Q: A phenylalanine on one helix stands out at this site on the target, an HMA domain-containing protein from Hyphomicrobiales. How does the starting antibody Fv meet it?

Target sequence: MRTYKVTGMTCDGCETAVSRAIRQRPGEDTSVEADAGKSEVRVSESADPQIVVFAIDSAGYAVESVSD

Starting Fv: VH: QVQLVQSGAEVKKPGSSVKVSCKASGGNFSKYITNWVRQAPGQGLEWMGGIFPLFDLTNYAQKFQGRVTITADKSTSTAYMELSSLRSEDTAVYYCARIIHDEDEPIPALAVWGQGTTVTVSS VL: QSVLTQPPSASGTPGQRVTISCSGSSSDDGFVEFNWYQQLPGTAPKLLIYDNDKRLSGVPDRFSGSKSGTSASLAISGLQSEDEADYYCAAADDLLLVWVFGGGIKLTVL

Backbone model:
Amino acid sequence: MRTYKVTGMTCDGCETAVSRAIRQRPGEDTSVEADAGKSEVRVSESADPQIVVFAIDSAGYAVESVSD
Amino acid sequence: QVQLVQSGAEVKKPGSSVKVSCKASGGNFSKYITNWVRQAPGQGLEWMGGIFPLFDLTNYAQKFQGRVTITADKSTSTAYMELSSLRSEDTAVYYCARIIHDEDEPIPALAVWGQGTTVTVSS
Amino acid sequence: QSVLTQPPSASGTPGQRVTISCSGSSSDDGFVEFNWYQQLPGTAPKLLIYDNDKRLSGVPDRFSGSKSGTSASLAISGLQSEDEADYYCAAADDLLLVWVFGGGIKLTVL
């Protein structure tokens, strides 16, 4: 799992919105765990960080850092 | 209060390249994607690509893959879009644009736009 | 490959309500939230509506958005001469990670 530090996930529906934005890539078996309390989104390492970062930004949230 | 200010108009010959700049102020430049959108005369808006400067990550529309290069300079809060092998159909206004974050409500839309840079490609 | 389709033009008279449409693919799960932009001649696009129906701060309340299935609508009530502009619907394509714009609709105020 790769961890994305994401700020702005302060609402009840934000975890679902971010998870949905990442999971809609077709043909990919992607595990996504969004945690607003930790300001983190954990995603399968098979998911391209470029795709994940662009999905998070297009959903309206800020990516601060990425770590394994 | 986020502003995007672009470089001035350019006139280019076919086969050459153009590099347009987009300087950001009033925001966290490195933590937001700078998007590039163009508009040919009398035509609609067309997304070209974008860059996430913090990790130097880029994504390009398939139509422009191989001809467009998007870069960023974090020290000057400036993104650049370079389009090579120019043709007359590349005559357009080129915009940079980005999202604004609201702490209470995300705005998943390009809320901030540069003023546009006119690029004219003529023989 | 995802496409947003708009009629090329629309018209109305001052004071009328005008509805501008945008159609996405019926099988496209990538288009969830629609945005609307106004573009006056010679200027950059201006965001009006995001998340289907939310007005950006400073946008007059006579502009309203809605979504039905894979289609979106922008309504302008109390039409004014300054509303004469091009209007674009847009959405993020989560499959290709691109922004997709409709072809635009030229609104004429008669």

A: That is target Phe54, with each chain numbered sequentially and no antibody numbering scheme applied. Heavy-chain Ile33 and Asn59 and light-chain Leu97 gather around it. The heavy chain also follows the target from Asp57 through a loop to the strand at Glu64 to Val66, while the light chain reaches the helix bearing target Arg20 and Gln24. All structures and binding outcomes here are computed, and none is measured.

Q: What does heavy-chain P108Y do to the starting design?

A: It is predicted to diminish binding sharply. Pro108, in CDR-H3, rests against target Ala59, and with tyrosine there the complex has no reliable modelled arrangement. The large ring probably lacks room, or the loop may need proline's rigidity. The start remains the running best.

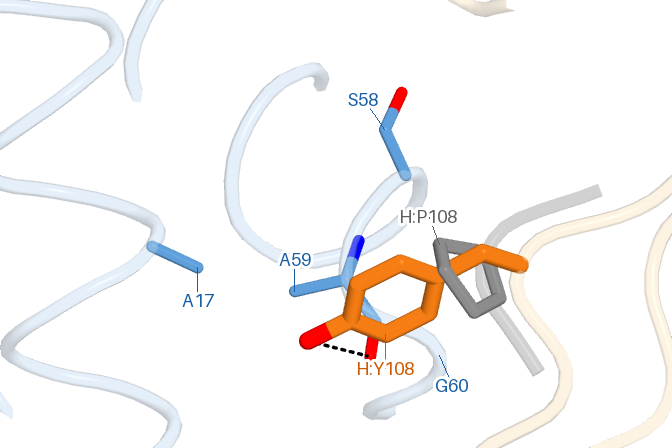
Heavy-chain P108Y is shown with the old side chain in gray, the new one in orange, and target Ala17, Ser58, Ala59 and Gly60 in blue. Only one of the repeated predictions is pictured each time, with dashes for its possible hydrogen bonds; the discussion ignores those that don't recur across predictions.

Q: And heavy-chain P108F?

A: Predicted binding again falls steeply. Proline's contact with target Ala59 gives way to a complex too uncertain to interpret. Phenylalanine lacks tyrosine's hydroxyl, so that group is unlikely to be the main problem.

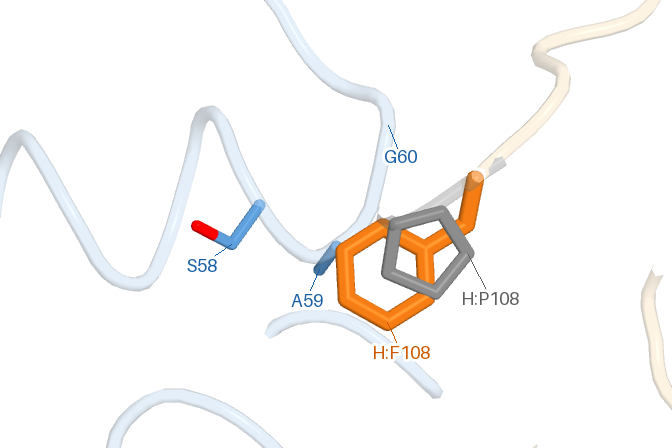
Heavy-chain P108F appears with target Ser58, Ala59 and Gly60.

Q: How does heavy-chain I99L fare?

A: Binding is predicted to stay about the same. In CDR-H3, Ile99 lies against target Asp57 and Gly60, whereas leucine meets target Ser58. Heavy-chain Ile33 loses its backbone hydrogen bond to target Asp57, and light-chain Leu97 leaves target Phe54. The rearrangement brings no net advantage and is not kept.

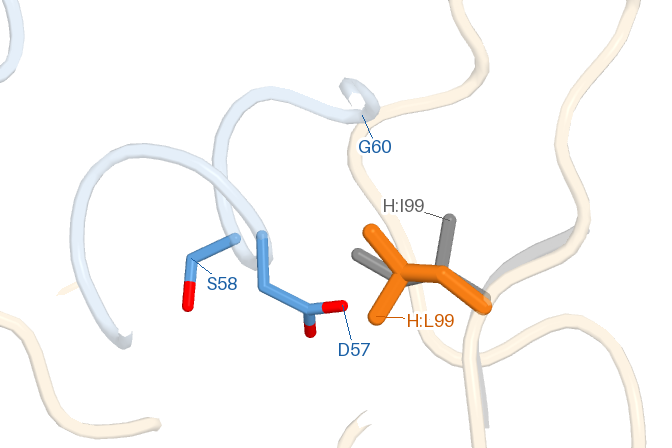
Heavy-chain I99L is drawn beside target Asp57, Ser58 and Gly60.

Q: What about heavy-chain I99V?

A: This mutation is predicted to boost binding. Valine also trades target Asp57 and Gly60 for Ser58, while heavy-chain Pro106 gains target Cys14 and heavy-chain Tyr32 loses target Ala62. Since leucine reaches the same serine without benefit, the likelier explanation is that a smaller side chain, still branched near the backbone, fits more easily. This variant becomes the running best.

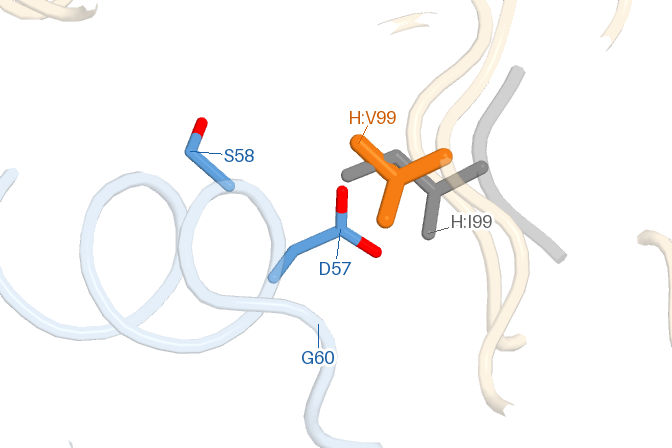
Target Asp57, Ser58 and Gly60 accompany heavy-chain I99V.

Q: With that valine in place, what does light-chain G30E do?

A: It leaves predicted binding essentially unchanged. Neither glycine nor glutamate at this CDR-L1 position makes a lasting contact with the target, so the added charge has no evident partner. Glycine stays.

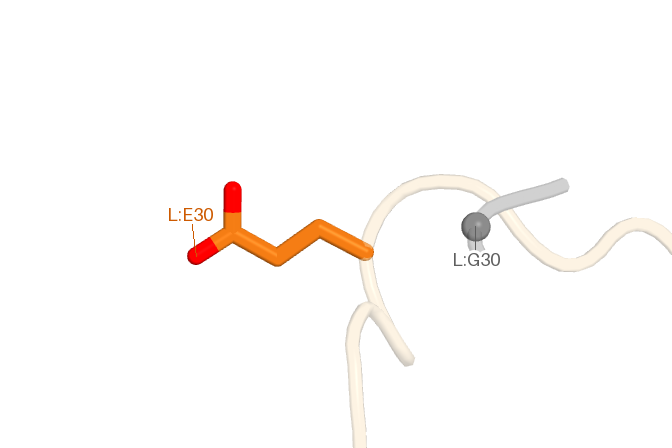
Light-chain G30E is shown with the old binder laid onto the new pose and no target residue near enough to draw.

Q: What happens with heavy-chain H101F/light-chain W99N?

A: The pair is predicted to diminish binding greatly. In the running best, heavy-chain His101 hydrogen-bonds to target Asp57 and the backbone of target Tyr61, and lies along target Gly60 to Ala62. Light-chain Trp99 covers target Ser58. The variant cannot be placed with confidence. Phenylalanine cannot make histidine's side-chain hydrogen bonds, and asparagine lacks tryptophan's broad surface, so either mutation or both could be responsible.

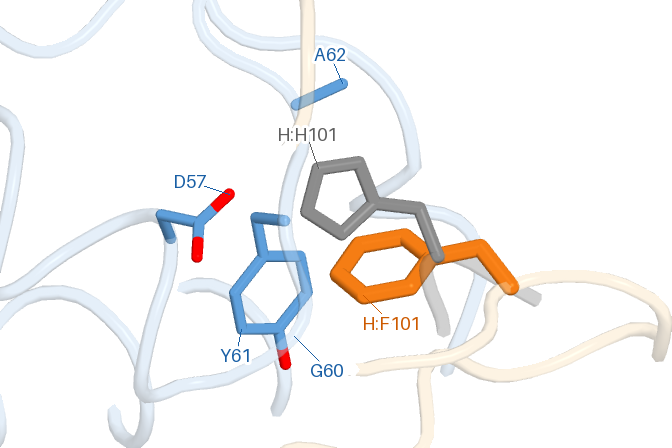
Heavy-chain H101F is shown with the variant laid onto the earlier design's pose, near target Asp57, Gly60, Tyr61 and Ala62.

Q: And heavy-chain K31G/light-chain G30S?

A: A large boost in binding is predicted. Heavy-chain Lys31, in CDR-H1, forms a salt bridge with target Glu64; glycine instead makes a backbone-to-backbone hydrogen bond with target Val63. Light-chain position 30 has no consistent contact before or after.

The pose shifts. Heavy-chain Tyr32 regains target Ala62, heavy-chain Ile33 reaches target Val53, and heavy-chain Leu57 moves from that valine to target Pro49. Heavy-chain Leu54 and Phe55 let go of target Glu64 and Ser65, respectively. Removing the lysine plausibly lets the backbones approach, though this variant alone cannot divide the credit. Both mutations join the running best.

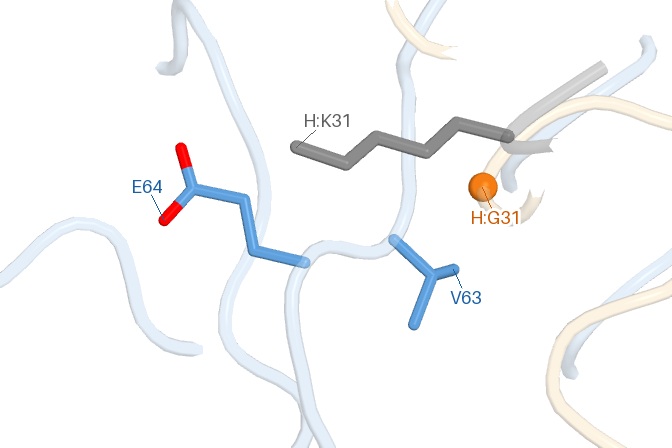
Heavy-chain K31G appears beside target Val63 and Glu64.

Q: What comes of heavy-chain F55L?

A: It is predicted to boost binding. Phe55, in CDR-H2, touches target Val53 and Val66, and leucine keeps only Val66. Across the interface, light-chain Asp94 gains a hydrogen bond to target Gln24 and contact with target Phe54, while light-chain Leu95 loses its backbone bond to that glutamine. A smaller hydrophobic side chain may let the whole Fv settle more comfortably. Leucine is carried forward.

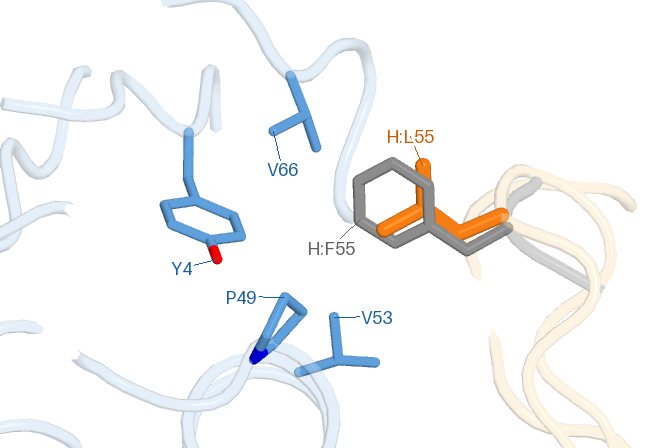
Heavy-chain F55L is drawn with target Tyr4, Pro49, Val53 and Val66.

Q: How does heavy-chain Y32V/light-chain V98D compare?

A: Predicted binding is level with the running best. Heavy-chain position 32 still meets target Ala62, which suggests that this contact needs no aromatic ring, and light-chain position 98 only grazes target Phe54 either way. Heavy-chain Leu54 loses target Val63, and light-chain Asp94 loses its links to target Gln24 and Phe54. Neither mutation is kept.

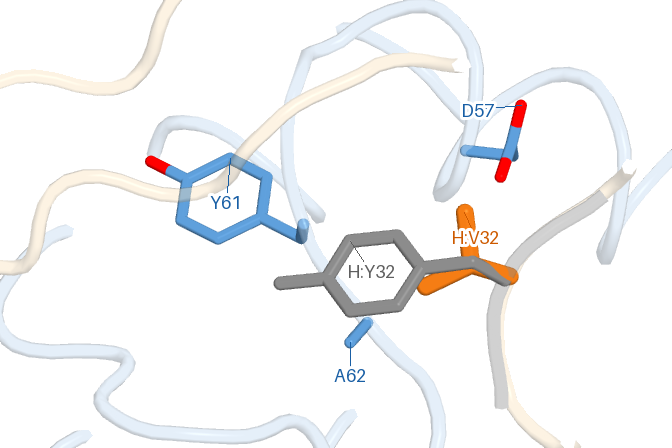
Heavy-chain Y32V is shown near target Asp57, Tyr61 and Ala62.

Q: What about light-chain F31Y?

A: No appreciable change in binding is predicted. Phenylalanine in CDR-L1 just brushes target Arg20, whereas tyrosine rests against it and adds a backbone hydrogen bond. The contacts do not explain why this brings no benefit. Phenylalanine stays.

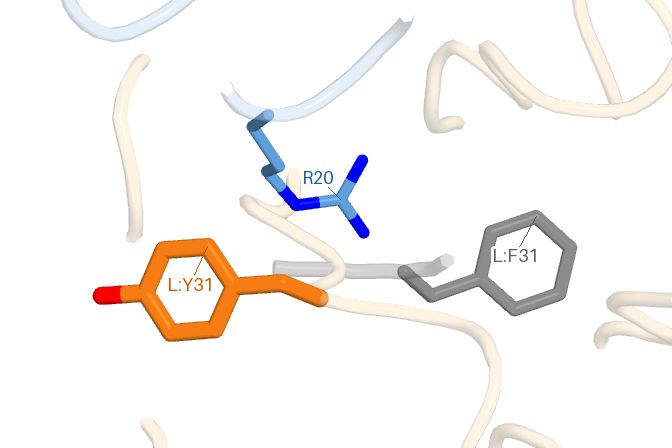
Light-chain F31Y appears with target Arg20, with the old binder laid onto the new pose.

Q: And light-chain L95I?

A: Modelled binding holds steady. Leu95, in CDR-L3, leans on target Gln24 and Arg25. Isoleucine leans only on the glutamine but keeps the backbone hydrogen bond to the arginine, which may be why it is tolerated. Light-chain Asp94 again loses its links to target Gln24 and Phe54. Leucine is retained.

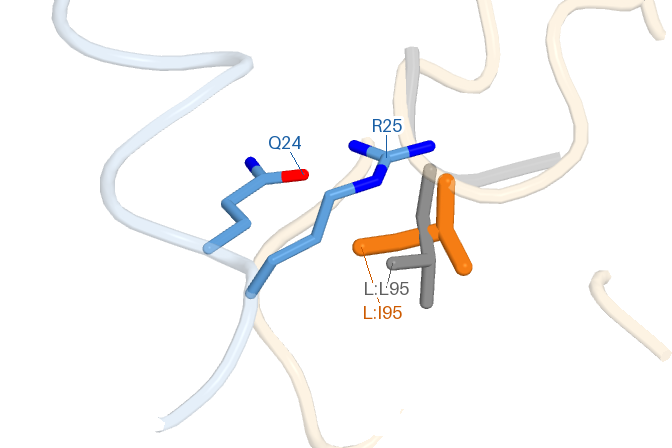
Target Gln24 and Arg25 are drawn with light-chain L95I.

Q: What does heavy-chain Y32V/light-chain S30D do?

A: It is predicted to bind about as well as the running best, which stands. Valine preserves the contact with target Ala62, and aspartate gives up serine's faint touch on target Arg20 and Gln24. Heavy-chain Asn28 now meets target Ala62 and hydrogen-bonds to the backbone of target Val63, and heavy-chain His101 reaches target Thr7, all without a net gain.

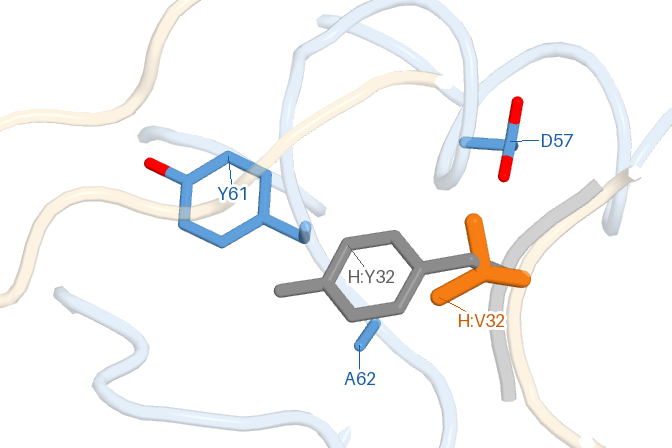
Heavy-chain Y32V appears alongside target Asp57, Tyr61 and Ala62.

Q: How does light-chain W99L fare?

A: This mutation is predicted to diminish binding. The CDR-L3 tryptophan sits against target Ser58, while leucine only skims target Phe54. Heavy-chain Ile33 loses target Val53, and light-chain Asp94 loses target Gln24 and Phe54. A new salt bridge from light-chain Glu33 to target Arg20 and contact between heavy-chain Tyr32 and target Tyr61 do not compensate. The broad indole probably fills space that leucine cannot.

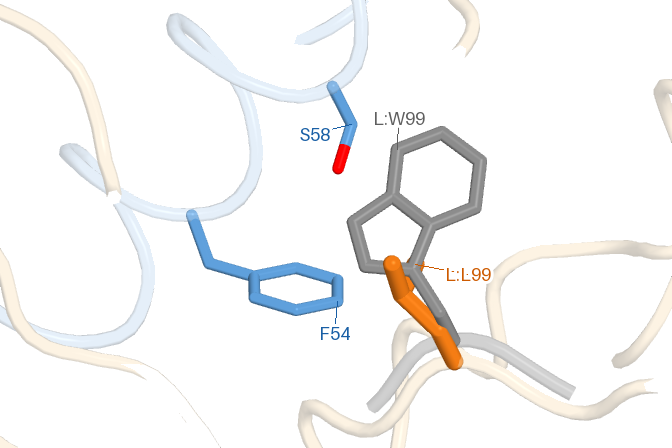
Light-chain W99L is shown with target Phe54 and Ser58.

Q: What about heavy-chain Y32F/P108L?

A: Diminished binding is predicted. Phe32 keeps target Ala62 and adds target Tyr61, and Leu108 meets target Ala59 as proline does. Light-chain Trp99 gains target Phe54, while light-chain Asp94 loses it along with the bond to target Gln24. Given the aromatic variants at heavy-chain position 108, losing proline is the likelier cause, but the two mutations are not separated here.

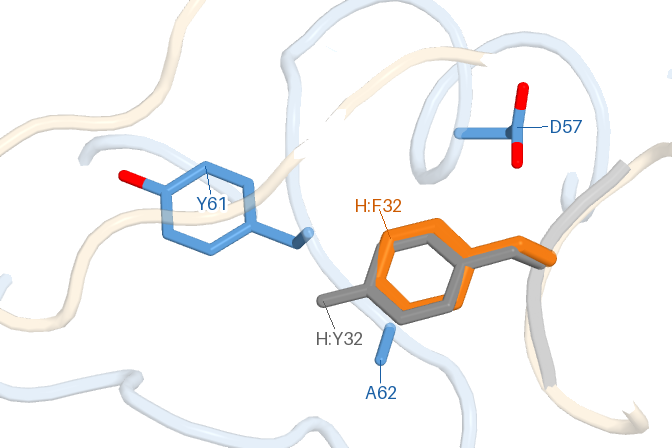
Heavy-chain Y32F is drawn near target Asp57, Tyr61 and Ala62.

Q: And light-chain D94E?

A: Predicted binding is much the same. Both acids form a salt bridge with target Arg20, touch target Ala21, hydrogen-bond to target Gln24 and make a backbone hydrogen bond to target Arg25. Glutamate lacks the contact with target Phe54, and light-chain Leu95 slips off target Gln24. The polar network apparently accommodates either length. Aspartate stays.

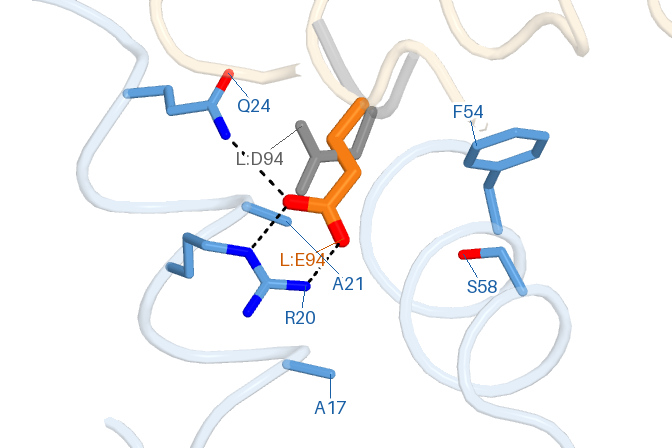
Light-chain D94E appears among target Ala17, Arg20, Ala21, Gln24, Phe54 and Ser58.

Q: What happens with heavy-chain V99T/light-chain S30G?

A: The pair is predicted to leave binding about where it is. In the running best, heavy-chain Val99 now lies against target Asp57 and Gly60; threonine, similar in shape, hydrogen-bonds to that aspartate's backbone. Light-chain position 30 only grazes target Arg20 and Gln24 with either residue. Heavy-chain Tyr32 gains target Tyr61, and light-chain Phe31 gains a backbone hydrogen bond to target Arg20. Neither mutation is adopted.

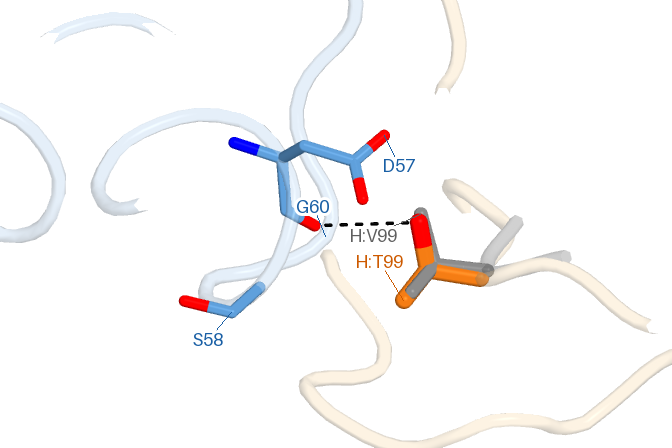
Heavy-chain V99T is shown beside target Asp57, Ser58 and Gly60.

Q: What does heavy-chain G31K do?

A: It is predicted to diminish binding severely. Lysine restores the salt bridge with target Glu64 but forfeits the backbone bond to target Val63. Heavy-chain Leu54 loses target Val63 and Ser65, and heavy-chain Val99 loses target Asp57, although heavy-chain Leu57 and Asn59 pick up target Val53 and Phe54, respectively. This reversal isolates the glycine and suggests that close backbone approach is worth more here than the charge pair.

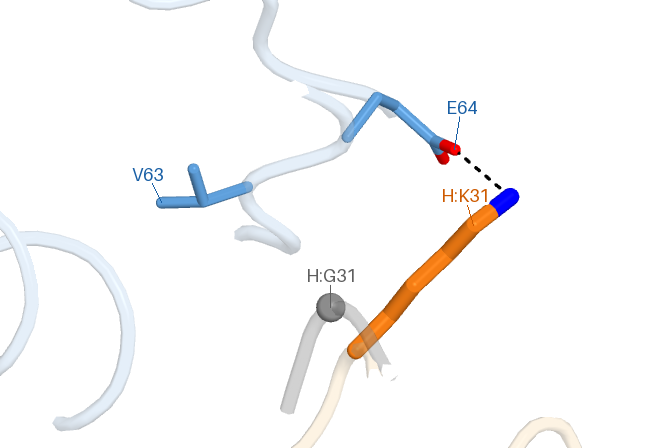
Heavy-chain G31K is drawn with target Val63 and Glu64.

Q: And heavy-chain G31L/light-chain D93L?

A: Predicted binding drops far below the running best. Heavy-chain Leu31 meets target Glu64 in place of the backbone bond to target Val63, and light-chain position 93 loses its slight touch on target Phe54. The pose shifts, and heavy-chain Leu54 and Val99 lose the same contacts as with lysine. That resemblance points to bulk at heavy-chain position 31, though the light-chain mutation may contribute.

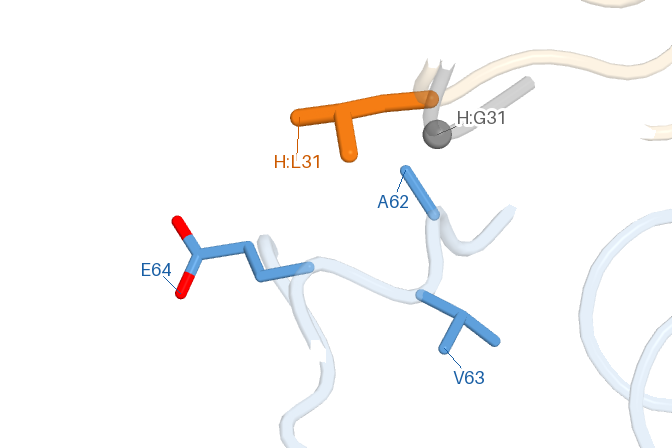
Heavy-chain G31L appears near target Ala62, Val63 and Glu64.

Q: Which design is best overall?

A: The one carrying heavy-chain K31G/F55L/I99V and light-chain G30S. It is predicted to bind far better than the start, and its interface is modelled with confidence.

Its sequence: VH: QVQLVQSGAEVKKPGSSVKVSCKASGGNFSGYITNWVRQAPGQGLEWMGGIFPLLDLTNYAQKFQGRVTITADKSTSTAYMELSSLRSEDTAVYYCARVIHDEDEPIPALAVWGQGTTVTVSS VL: QSVLTQPPSASGTPGQRVTISCSGSSSDDSFVEFNWYQQLPGTAPKLLIYDNDKRLSGVPDRFSGSKSGTSASLAISGLQSEDEADYYCAAADDLLLVWVFGGGIKLTVL

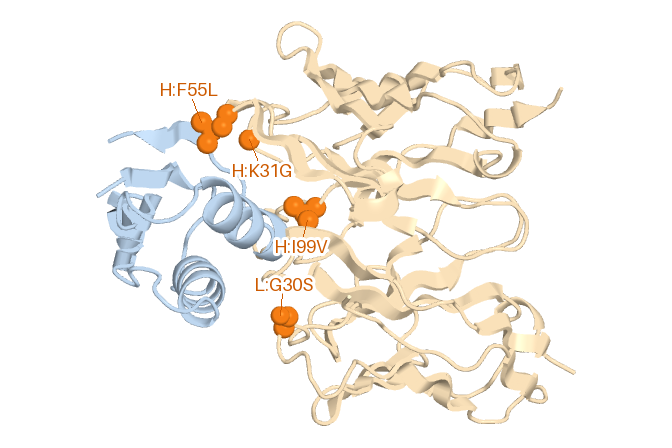
The whole final complex is shown with the target in pale blue, the binder in pale orange and the side chains that differ from the start as orange spheres.

Q: What does this target want from a binder?

A: The predictions favor a close heavy-chain fit with modest side chains. Glycine at position 31 has the clearest support, pairing with the backbone of target Val63. Position 55 does better with leucine than phenylalanine against target Val66. Position 99 suits a small branched residue, valine or apparently threonine, and position 108 favors proline against target Ala59.

Around target Phe54, the favored design keeps hydrophobic contacts from heavy-chain Ile33 and light-chain Ala92 and Leu97, with the broad light-chain Trp99 over target Ser58. Either acid at light-chain position 94 serves target Arg20 and Gln24. Light-chain positions 30, 31 and 95 appear tolerant of the mutations tried.

The predictions argue against long side chains at heavy-chain position 31, aromatic rings at heavy-chain position 108 and shrinking light-chain Trp99. Replacing heavy-chain His101 is also suspect, though it is never changed alone. An added salt bridge or hydrogen bond does not by itself improve predicted binding, so each is best weighed against the fit it may displace.